Notes on designing a two-helix minibinder against a DUF5683 domain

The target is a DUF5683 domain-containing protein from Marinimicrobia bacterium, possibly one domain of a longer chain. The binding site is made mostly of helices, and it poses a mixed chemical problem. Its middle is greasy, with F108, L115, M118, I122, L125 and Y126 exposed. Around that lie charged groups: K103, R129 and K133 are basic, while E62, E93 and D100 are acidic. A binder has to cover the greasy part with nonpolar side chains and still give the charged groups suitable partners. All structures and binding effects described here come from computation, not from experiment, and whether any of these designs really binds is unknown.

Target sequence: MFTYVETGLLISILGSTTYANILKKNYIAFAVEHAAISSAGKNHKYWVDIGNFKTIEDYNDEHLRNREMDDIYDANLRWSWDWDEDSNRNAFEQKRILSDQMKQVATFGAGAIVLNHMVSAIDALYLMRIGSKKKLSVQPWVPSEMVGVGYSFTVHF

The starting binder has 69 residues, folded as two helices joined by a short loop at residues 31 to 33. Helix 1 lays L6, F10, M13, M17, F21, A24 and I28 along the target. Helix 2 adds D34, V37, L38, F49, L52, I56 and F59. Each candidate below changes one or two binder residues of the running best, the design that stands highest at that point.

Starting binder sequence: DSDDDLLKAFLKMLKVMIKVFKKAVKIIEEVDDDEEVLKKVSKLLSDLFIYLAKEINNFIIYHNYYHNR

This is the structural model for those sequences.
Amino acid sequence: MFTYVETGLLISILGSTTYANILKKNYIAFAVEHAAISSAGKNHKYWVDIGNFKTIEDYNDEHLRNREMDDIYDANLRWSWDWDEDSNRNAFEQKRILSDQMKQVATFGAGAIVLNHMVSAIDALYLMRIGSKKKLSVQPWVPSEMVGVGYSFTVHF
Amino acid sequence: DSDDDLLKAFLKMLKVMIKVFKKAVKIIEEVDDDEEVLKKVSKLLSDLFIYLAKEINNFIIYHNYYHNR
Repeated sequence: MFTYVETGLLISILGSTTYANILKKNYIAFAVEHAAISSAGKNHKYWVDIGNFKTIEDYNDEHLRNREMDDIYDANLRWSWDWDEDSNRNAFEQKRILSDQMKQVATFGAGAIVLNHMVSAIDALYLMRIGSKKKLSVQPWVPSEMVGVGYSFTVHF
Repeated sequence: DSDDDLLKAFLKMLKVMIKVFKKAVKIIEEVDDDEEVLKKVSKLLSDLFIYLAKEINNFIIYHNYYHNR
């Protein structure tokens, strides 16, 4: 339940967030240099799309062939991209995926901290309720009858 | 933006966690039998962990399918 678990999670969150931000700055700059893109005003879908297609024309042609008219980009200087080499597109994509994974680690880590606090608070409230009534001797759990309750004890631990 | 999707998923799960917390506190305050309290709170928490695991798994699968990874 305790301070050591939370400290480890906080360090992981800070490390993951910092690394994700560094990776994002790097892959954006890399795309500006090697895919001739404009970095302003772009959402995450754009970064995914330029990693999956060598040019804006390849992307639009694929989506038009699939009758996905709402998913194409205007072929202008704001949205166009054209990778100089596929190896550079692949290097960009690997950094983007790693950055996204680090963001997921940080976000779900934050959720785990909140969950740990919530469960600890519930445990404390239950123990306070029963602490004044009687001292319960420890008994071995019976596994077949304890499946649901063993669940709860595993969660607490 | 992918950042928005991740934040929305996090906030959705956080709202459910808060609702479960409130229900657990109410059970601890209002139910008379200590064994019934333990049973109800344990089930409530078990259901919460199953929900959270499913939501995280669905989020990861959706993003892998949508982004070719």

1. The first candidate makes one change in helix 2, F49->H. It is a much poorer predicted binder, so the start remains the running best. F49 sits against the target's L115, in the greasy middle of the site. With histidine there, the model no longer settles on a trustworthy docked arrangement. A likely reason is polarity: histidine is smaller and more polar than phenylalanine, and L115 offers it only a nonpolar surface.

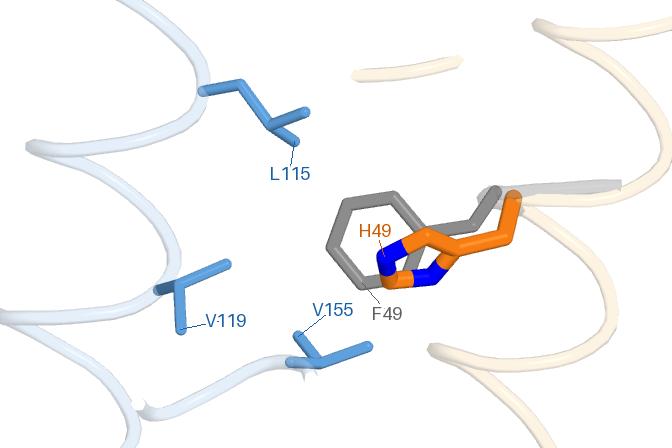
F49->H, with the old side chain in gray, the new one in orange and the target's L115, V119 and V155 in blue; the variant is laid onto the earlier design's pose. Each close-up shows one of several predicted models, with close polar atoms joined by dashes; the text goes by what most predictions agree on, which may be fewer bonds.

2. Next come two changes together, L14->R in helix 1 and D33->L in the loop. The calculation strongly disfavors the pair, and the running best stands. L14 makes slight contact with the target's V114, and D33 lies at the edge of R129. Neither new residue has a reliable placement. The pair puts a charge near a nonpolar residue and takes a negative charge away from a basic one, and either could plausibly hurt. The candidate cannot say which matters more.

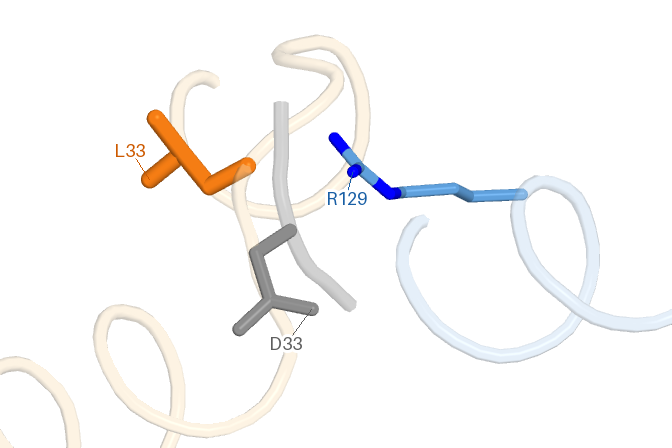
D33->L near the target's R129, with the variant laid onto the earlier design's pose.

3. This candidate trims a side chain in helix 2, V37->A. Predicted binding is essentially unchanged, and the running best is kept. V37 rests on the target's Y126; the smaller alanine loses that and only grazes R129. Meanwhile the backbone of D34 gains a hydrogen bond to Y126, which may offset the lost packing.

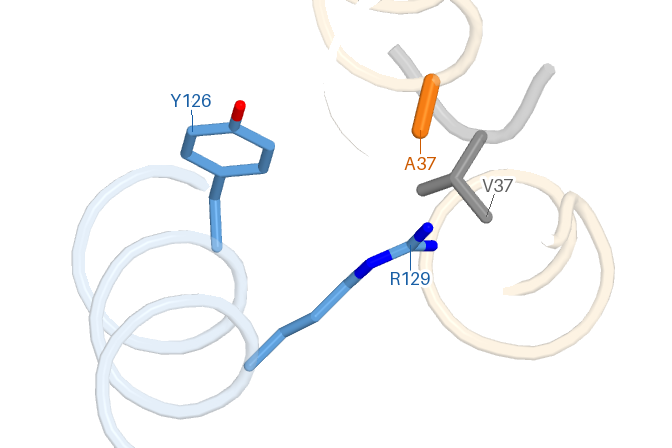
V37->A beside the target's Y126 and R129.

4. Here the change is D34->P, at the start of helix 2. It is predicted to bind far more weakly, and it is not carried forward. D34 forms salt bridges with the target's R129 and K133 and also packs against I130 and K133. Proline has no charge to offer either basic residue, which probably accounts for much of the loss. The model finds no dependable docking for it.

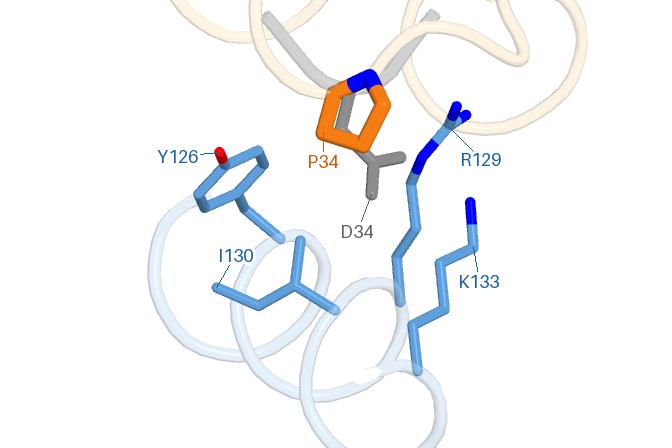
D34->P near the target's Y126, R129, I130 and K133, with the variant laid onto the earlier design's pose.

5. The same proline returns with a neighbor changed as well: V31->E and D34->P. The predicted effect is again strongly negative, and the running best does not move. V31, in the loop, contributes a backbone hydrogen bond to the target's R129, while D34 supplies the salt bridges just described. Once more no convincing pose emerges. The new glutamate does not make up for the lost aspartate, but its own effect is hidden behind the proline.

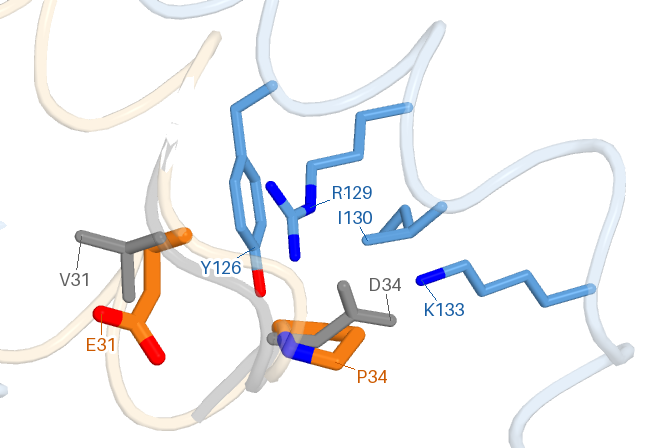
V31->E and D34->P near the target's Y126, R129, I130 and K133, with the variant laid onto the earlier design's pose.

6. At the other end of the binder, the changes are D1->E and S2->I. The calculation sees no real difference, so the running best is retained. D1 only brushes the target's N43 and H44, and S2 only brushes H44. After the changes, neither position keeps a lasting contact. Little was at stake here, which probably explains the flat result.

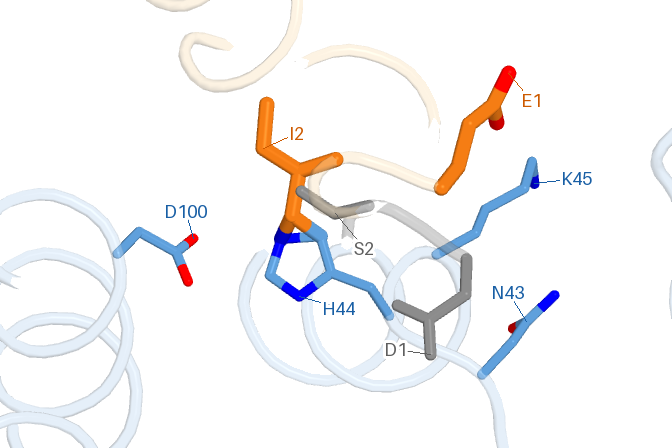
D1->E and S2->I near the target's N43, H44, K45 and D100.

7. This candidate combines F10->Y in helix 1 with D34->G in helix 2. It is a far poorer predicted binder, and the running best holds. F10 packs on the target's T107, A110 and G111, and D34 holds its salt bridges to R129 and K133. The docking prediction becomes unreliable. Glycine, like proline, has no carboxylate for the two basic residues, so the loss of charge is a reasonable suspect, though the tyrosine may contribute.

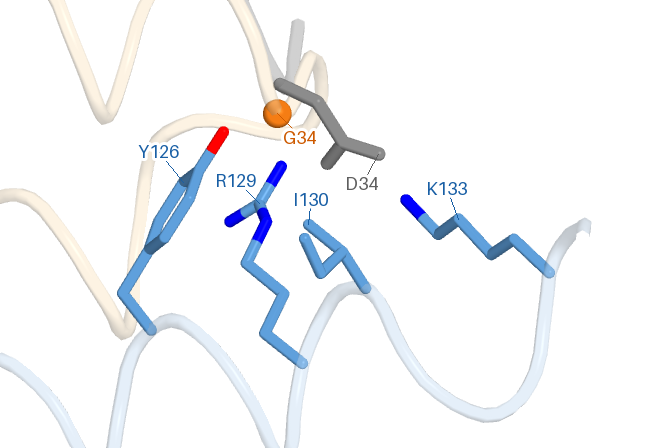
D34->G near the target's Y126, R129, I130 and K133, with the variant laid onto the earlier design's pose.

8. Two changes in helix 2 follow, A53->I and H67->Y. Together they are favored by the calculation, and this candidate becomes the running best. Residue 53 has no steady contact with the target before or after. H67 has only slight contact with V48 and N52, whereas Y67 packs on V48 and its backbone hydrogen-bonds to N52 and R96. The contacts point toward the tyrosine, whose aromatic ring suits a nonpolar neighbor such as V48, but the two changes were not separated.

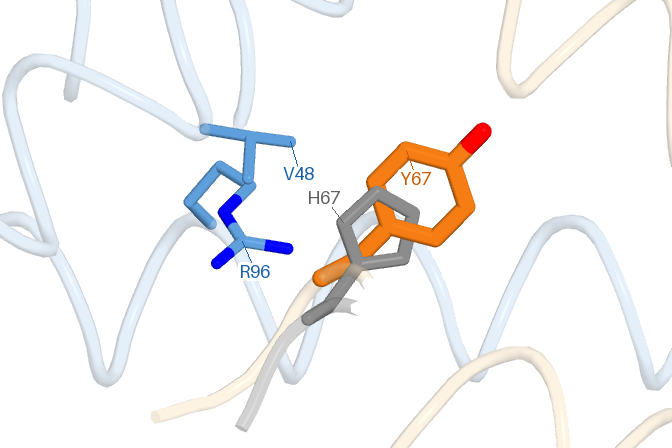
H67->Y near the target's V48 and R96.

9. Working from this new running best, the next change is V31->E alone. Predicted binding stays level, and the candidate is not adopted. The backbone of residue 31 hydrogen-bonds to the target's R129 with either side chain. That bond does not depend on the side chain, which likely explains why the swap costs so little.

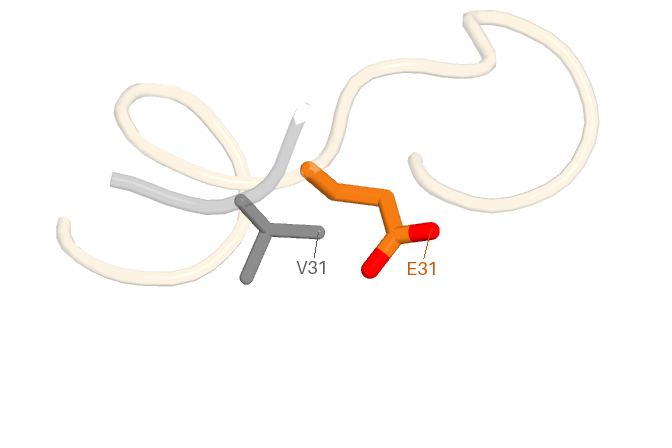
V31->E in the binder's loop, with no target residue close enough to be drawn.

10. Now a large aromatic residue is replaced by a charged one, F21->K, alongside L45->V. The pair is predicted to bind about as well as the running best, which stays in place. F21 packs on the target's M118, A121 and I122; K21 keeps only M118. V45 has a looser hold on I122 than L45 had. New packing appears elsewhere, from L14 to V114, L48 to L115 and H63 to D100, and may compensate. The backbone hydrogen bond from Y67 to N52 disappears with no visible penalty.

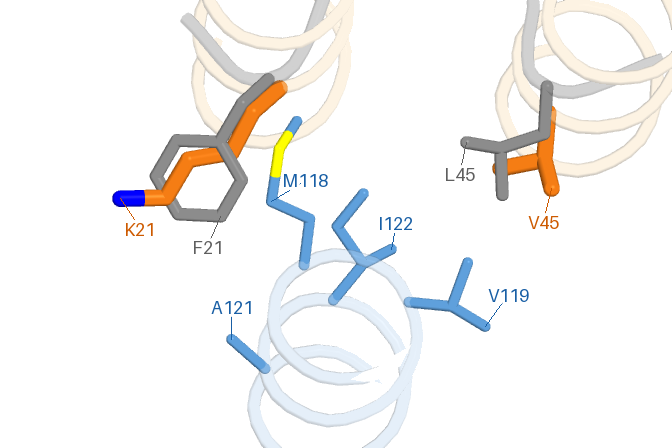
F21->K and L45->V near the target's M118, V119, A121 and I122.

11. A single, seemingly mild change comes next in the loop, D32->E. The calculation disfavors it heavily, and the running best is unchanged. The backbone of D32 hydrogen-bonds to the target's R129 and K133, and with glutamate the docked arrangement is no longer dependable. The charge is the same, so the extra length of glutamate is the likelier problem.

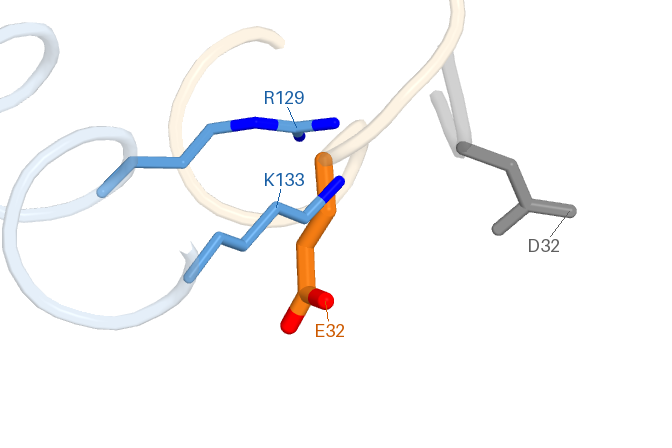
D32->E near the target's R129 and K133, with the variant laid onto the earlier design's pose.

12. Both ends of the binder change at once, D3->W and R69->T. Predicted binding is greatly reduced, and the candidate is dropped. D3 forms a salt bridge with the target's K103; W3 instead packs on H44, D100 and K103. R69 has a salt bridge with E62, packing on N52 and F53, and a backbone hydrogen bond to N52, while T69 makes no steady contact. Two ionic pairs are lost together, which plausibly outweighs the tryptophan's added packing. Their separate shares are unknown.

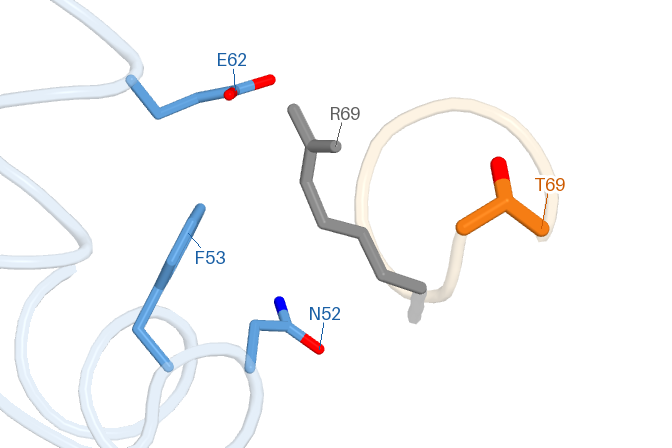
R69->T near the target's N52, F53 and E62.

13. The changes here swap one nonpolar side chain for another, I18->L in helix 1 and L38->F in helix 2. The outcome is a predicted tie, and the running best continues. Residue 18 grazes the target's M118 in both forms, and residue 38 packs on Y126 in both. Since greasy character is preserved at each position, a small effect is unsurprising.

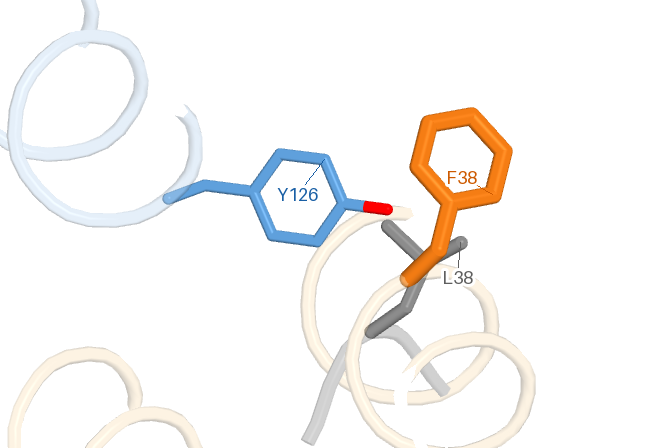
L38->F beside the target's Y126.

14. Two more conservative changes are paired, F10->Y in helix 1 and I56->L in helix 2. This candidate is a poorer predicted binder, and it is set aside. Residue 10 still packs on the target's T107 and G111, and residue 56 still packs on F108. Y67 loses its backbone hydrogen bond to N52, but candidates 10 and 13 lost it too without a drop. The contacts therefore do not explain the result.

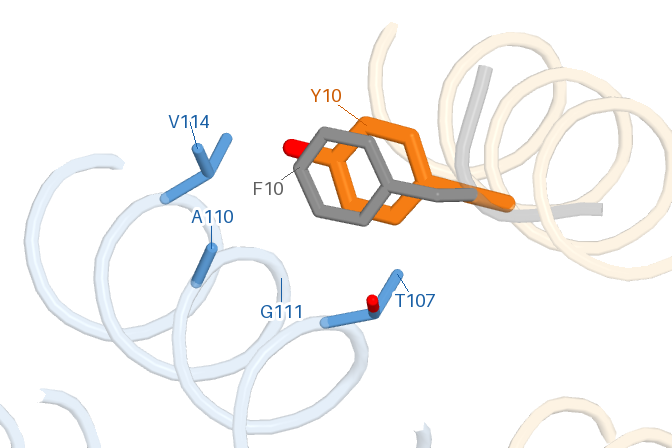
F10->Y near the target's T107, A110, G111 and V114.

15. Glutamate is tried in the loop again, D32->E, this time with Y51->F in helix 2. The predicted effect is strongly negative, and the running best survives. The binder shifts on the target, E32 has no steady contact, and Y67 and R69 both lose backbone hydrogen bonds to N52. Residue 51 touches nothing on the target in either form. Because D32->E alone did similar damage, it is the probable main cause.

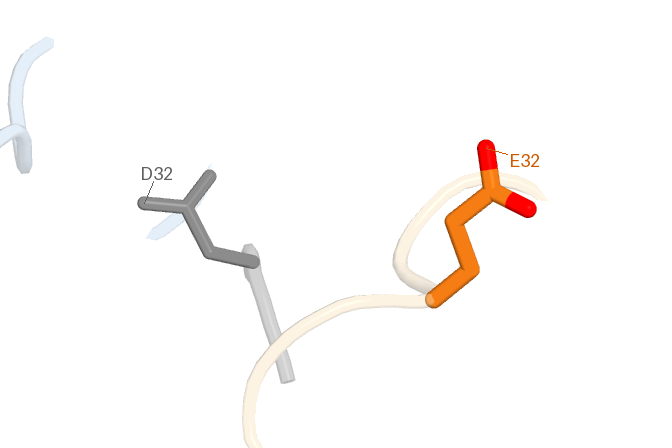
D32->E, with the old binder laid onto the new pose and no target residue close enough to be drawn.

16. D34->P is now repeated on the improved background. It is still predicted to bind far more weakly, and nothing is carried forward. D34 again bridges to the target's R129 and K133, and proline again leaves the model without a credible pose. The gains made at residues 53 and 67 do not rescue the missing negative charge.

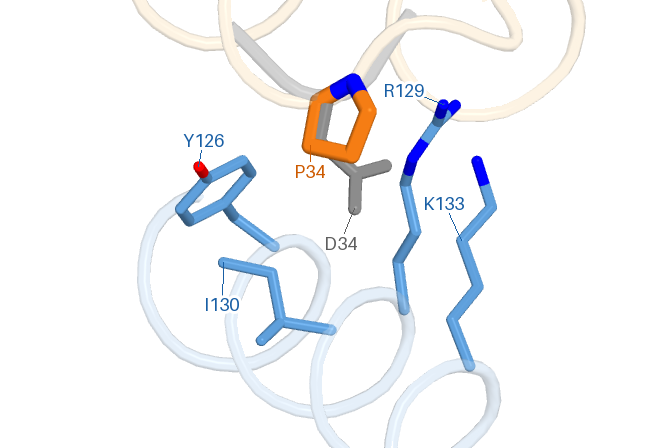
D34->P near the target's Y126, R129, I130 and K133, with the variant laid onto the earlier design's pose.

17. The last change is S2->P, near the start of helix 1. The candidate is predicted to bind more tightly and replaces the running best. Both serine and proline pack on the target's H44, so the listed contacts do not account for the gain. Proline is less polar and more rigid than serine, which may help, but that is only a guess.

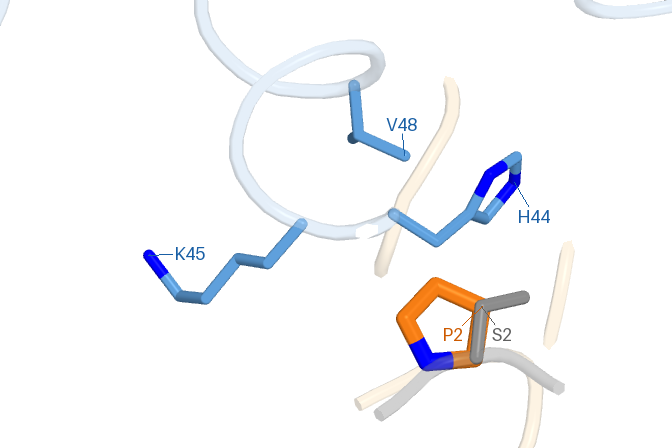
S2->P near the target's H44, K45 and V48.

The overall best is this last candidate, which carries S2->P, A53->I and H67->Y. It is a far better predicted binder than the start, and its modelled interface is confident.

Final binder sequence: DPDDDLLKAFLKMLKVMIKVFKKAVKIIEEVDDDEEVLKKVSKLLSDLFIYLIKEINNFIIYHNYYYNR

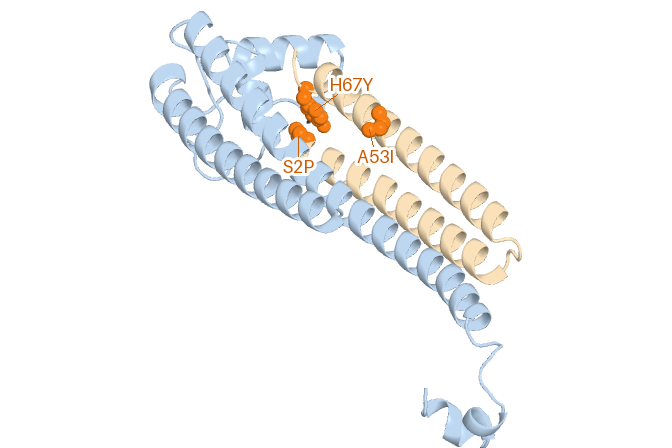
The whole final complex, with the target in pale blue, the binder in pale orange and the side chains that differ from the start as orange spheres.

What does this target want from a binder? The predictions favor a nonpolar stripe along both helices, facing F108, L115, M118, I122 and Y126. Within it, keep a large greasy residue at 49, where histidine fails. Phenylalanine is the safer choice at 10, since both candidates with tyrosine there did worse, though each carried a second change. Other parts of the stripe are more forgiving: alanine at 37 is tolerated, as are phenylalanine at 38 and lysine at 21, the last two only as seen in pairs. L6, M13, M17, L52 and F59 also pack on the target but were never varied, so their importance is inferred from contacts alone.

Near R129 and K133, the predictions favor aspartate at 34, and both proline and glycine should be avoided there, although glycine was tested only in a pair. Aspartate also belongs at 32, where even glutamate is heavily disfavored. Residue 31 is freer, because its backbone does the work. At the ends, it seems wise to keep acidic D3 opposite K103 and basic R69 opposite E62, since losing both together was costly. Tyrosine at 67 looks useful against V48, with its credit shared with isoleucine at 53, and proline at 2 is favored for reasons the contacts do not reveal.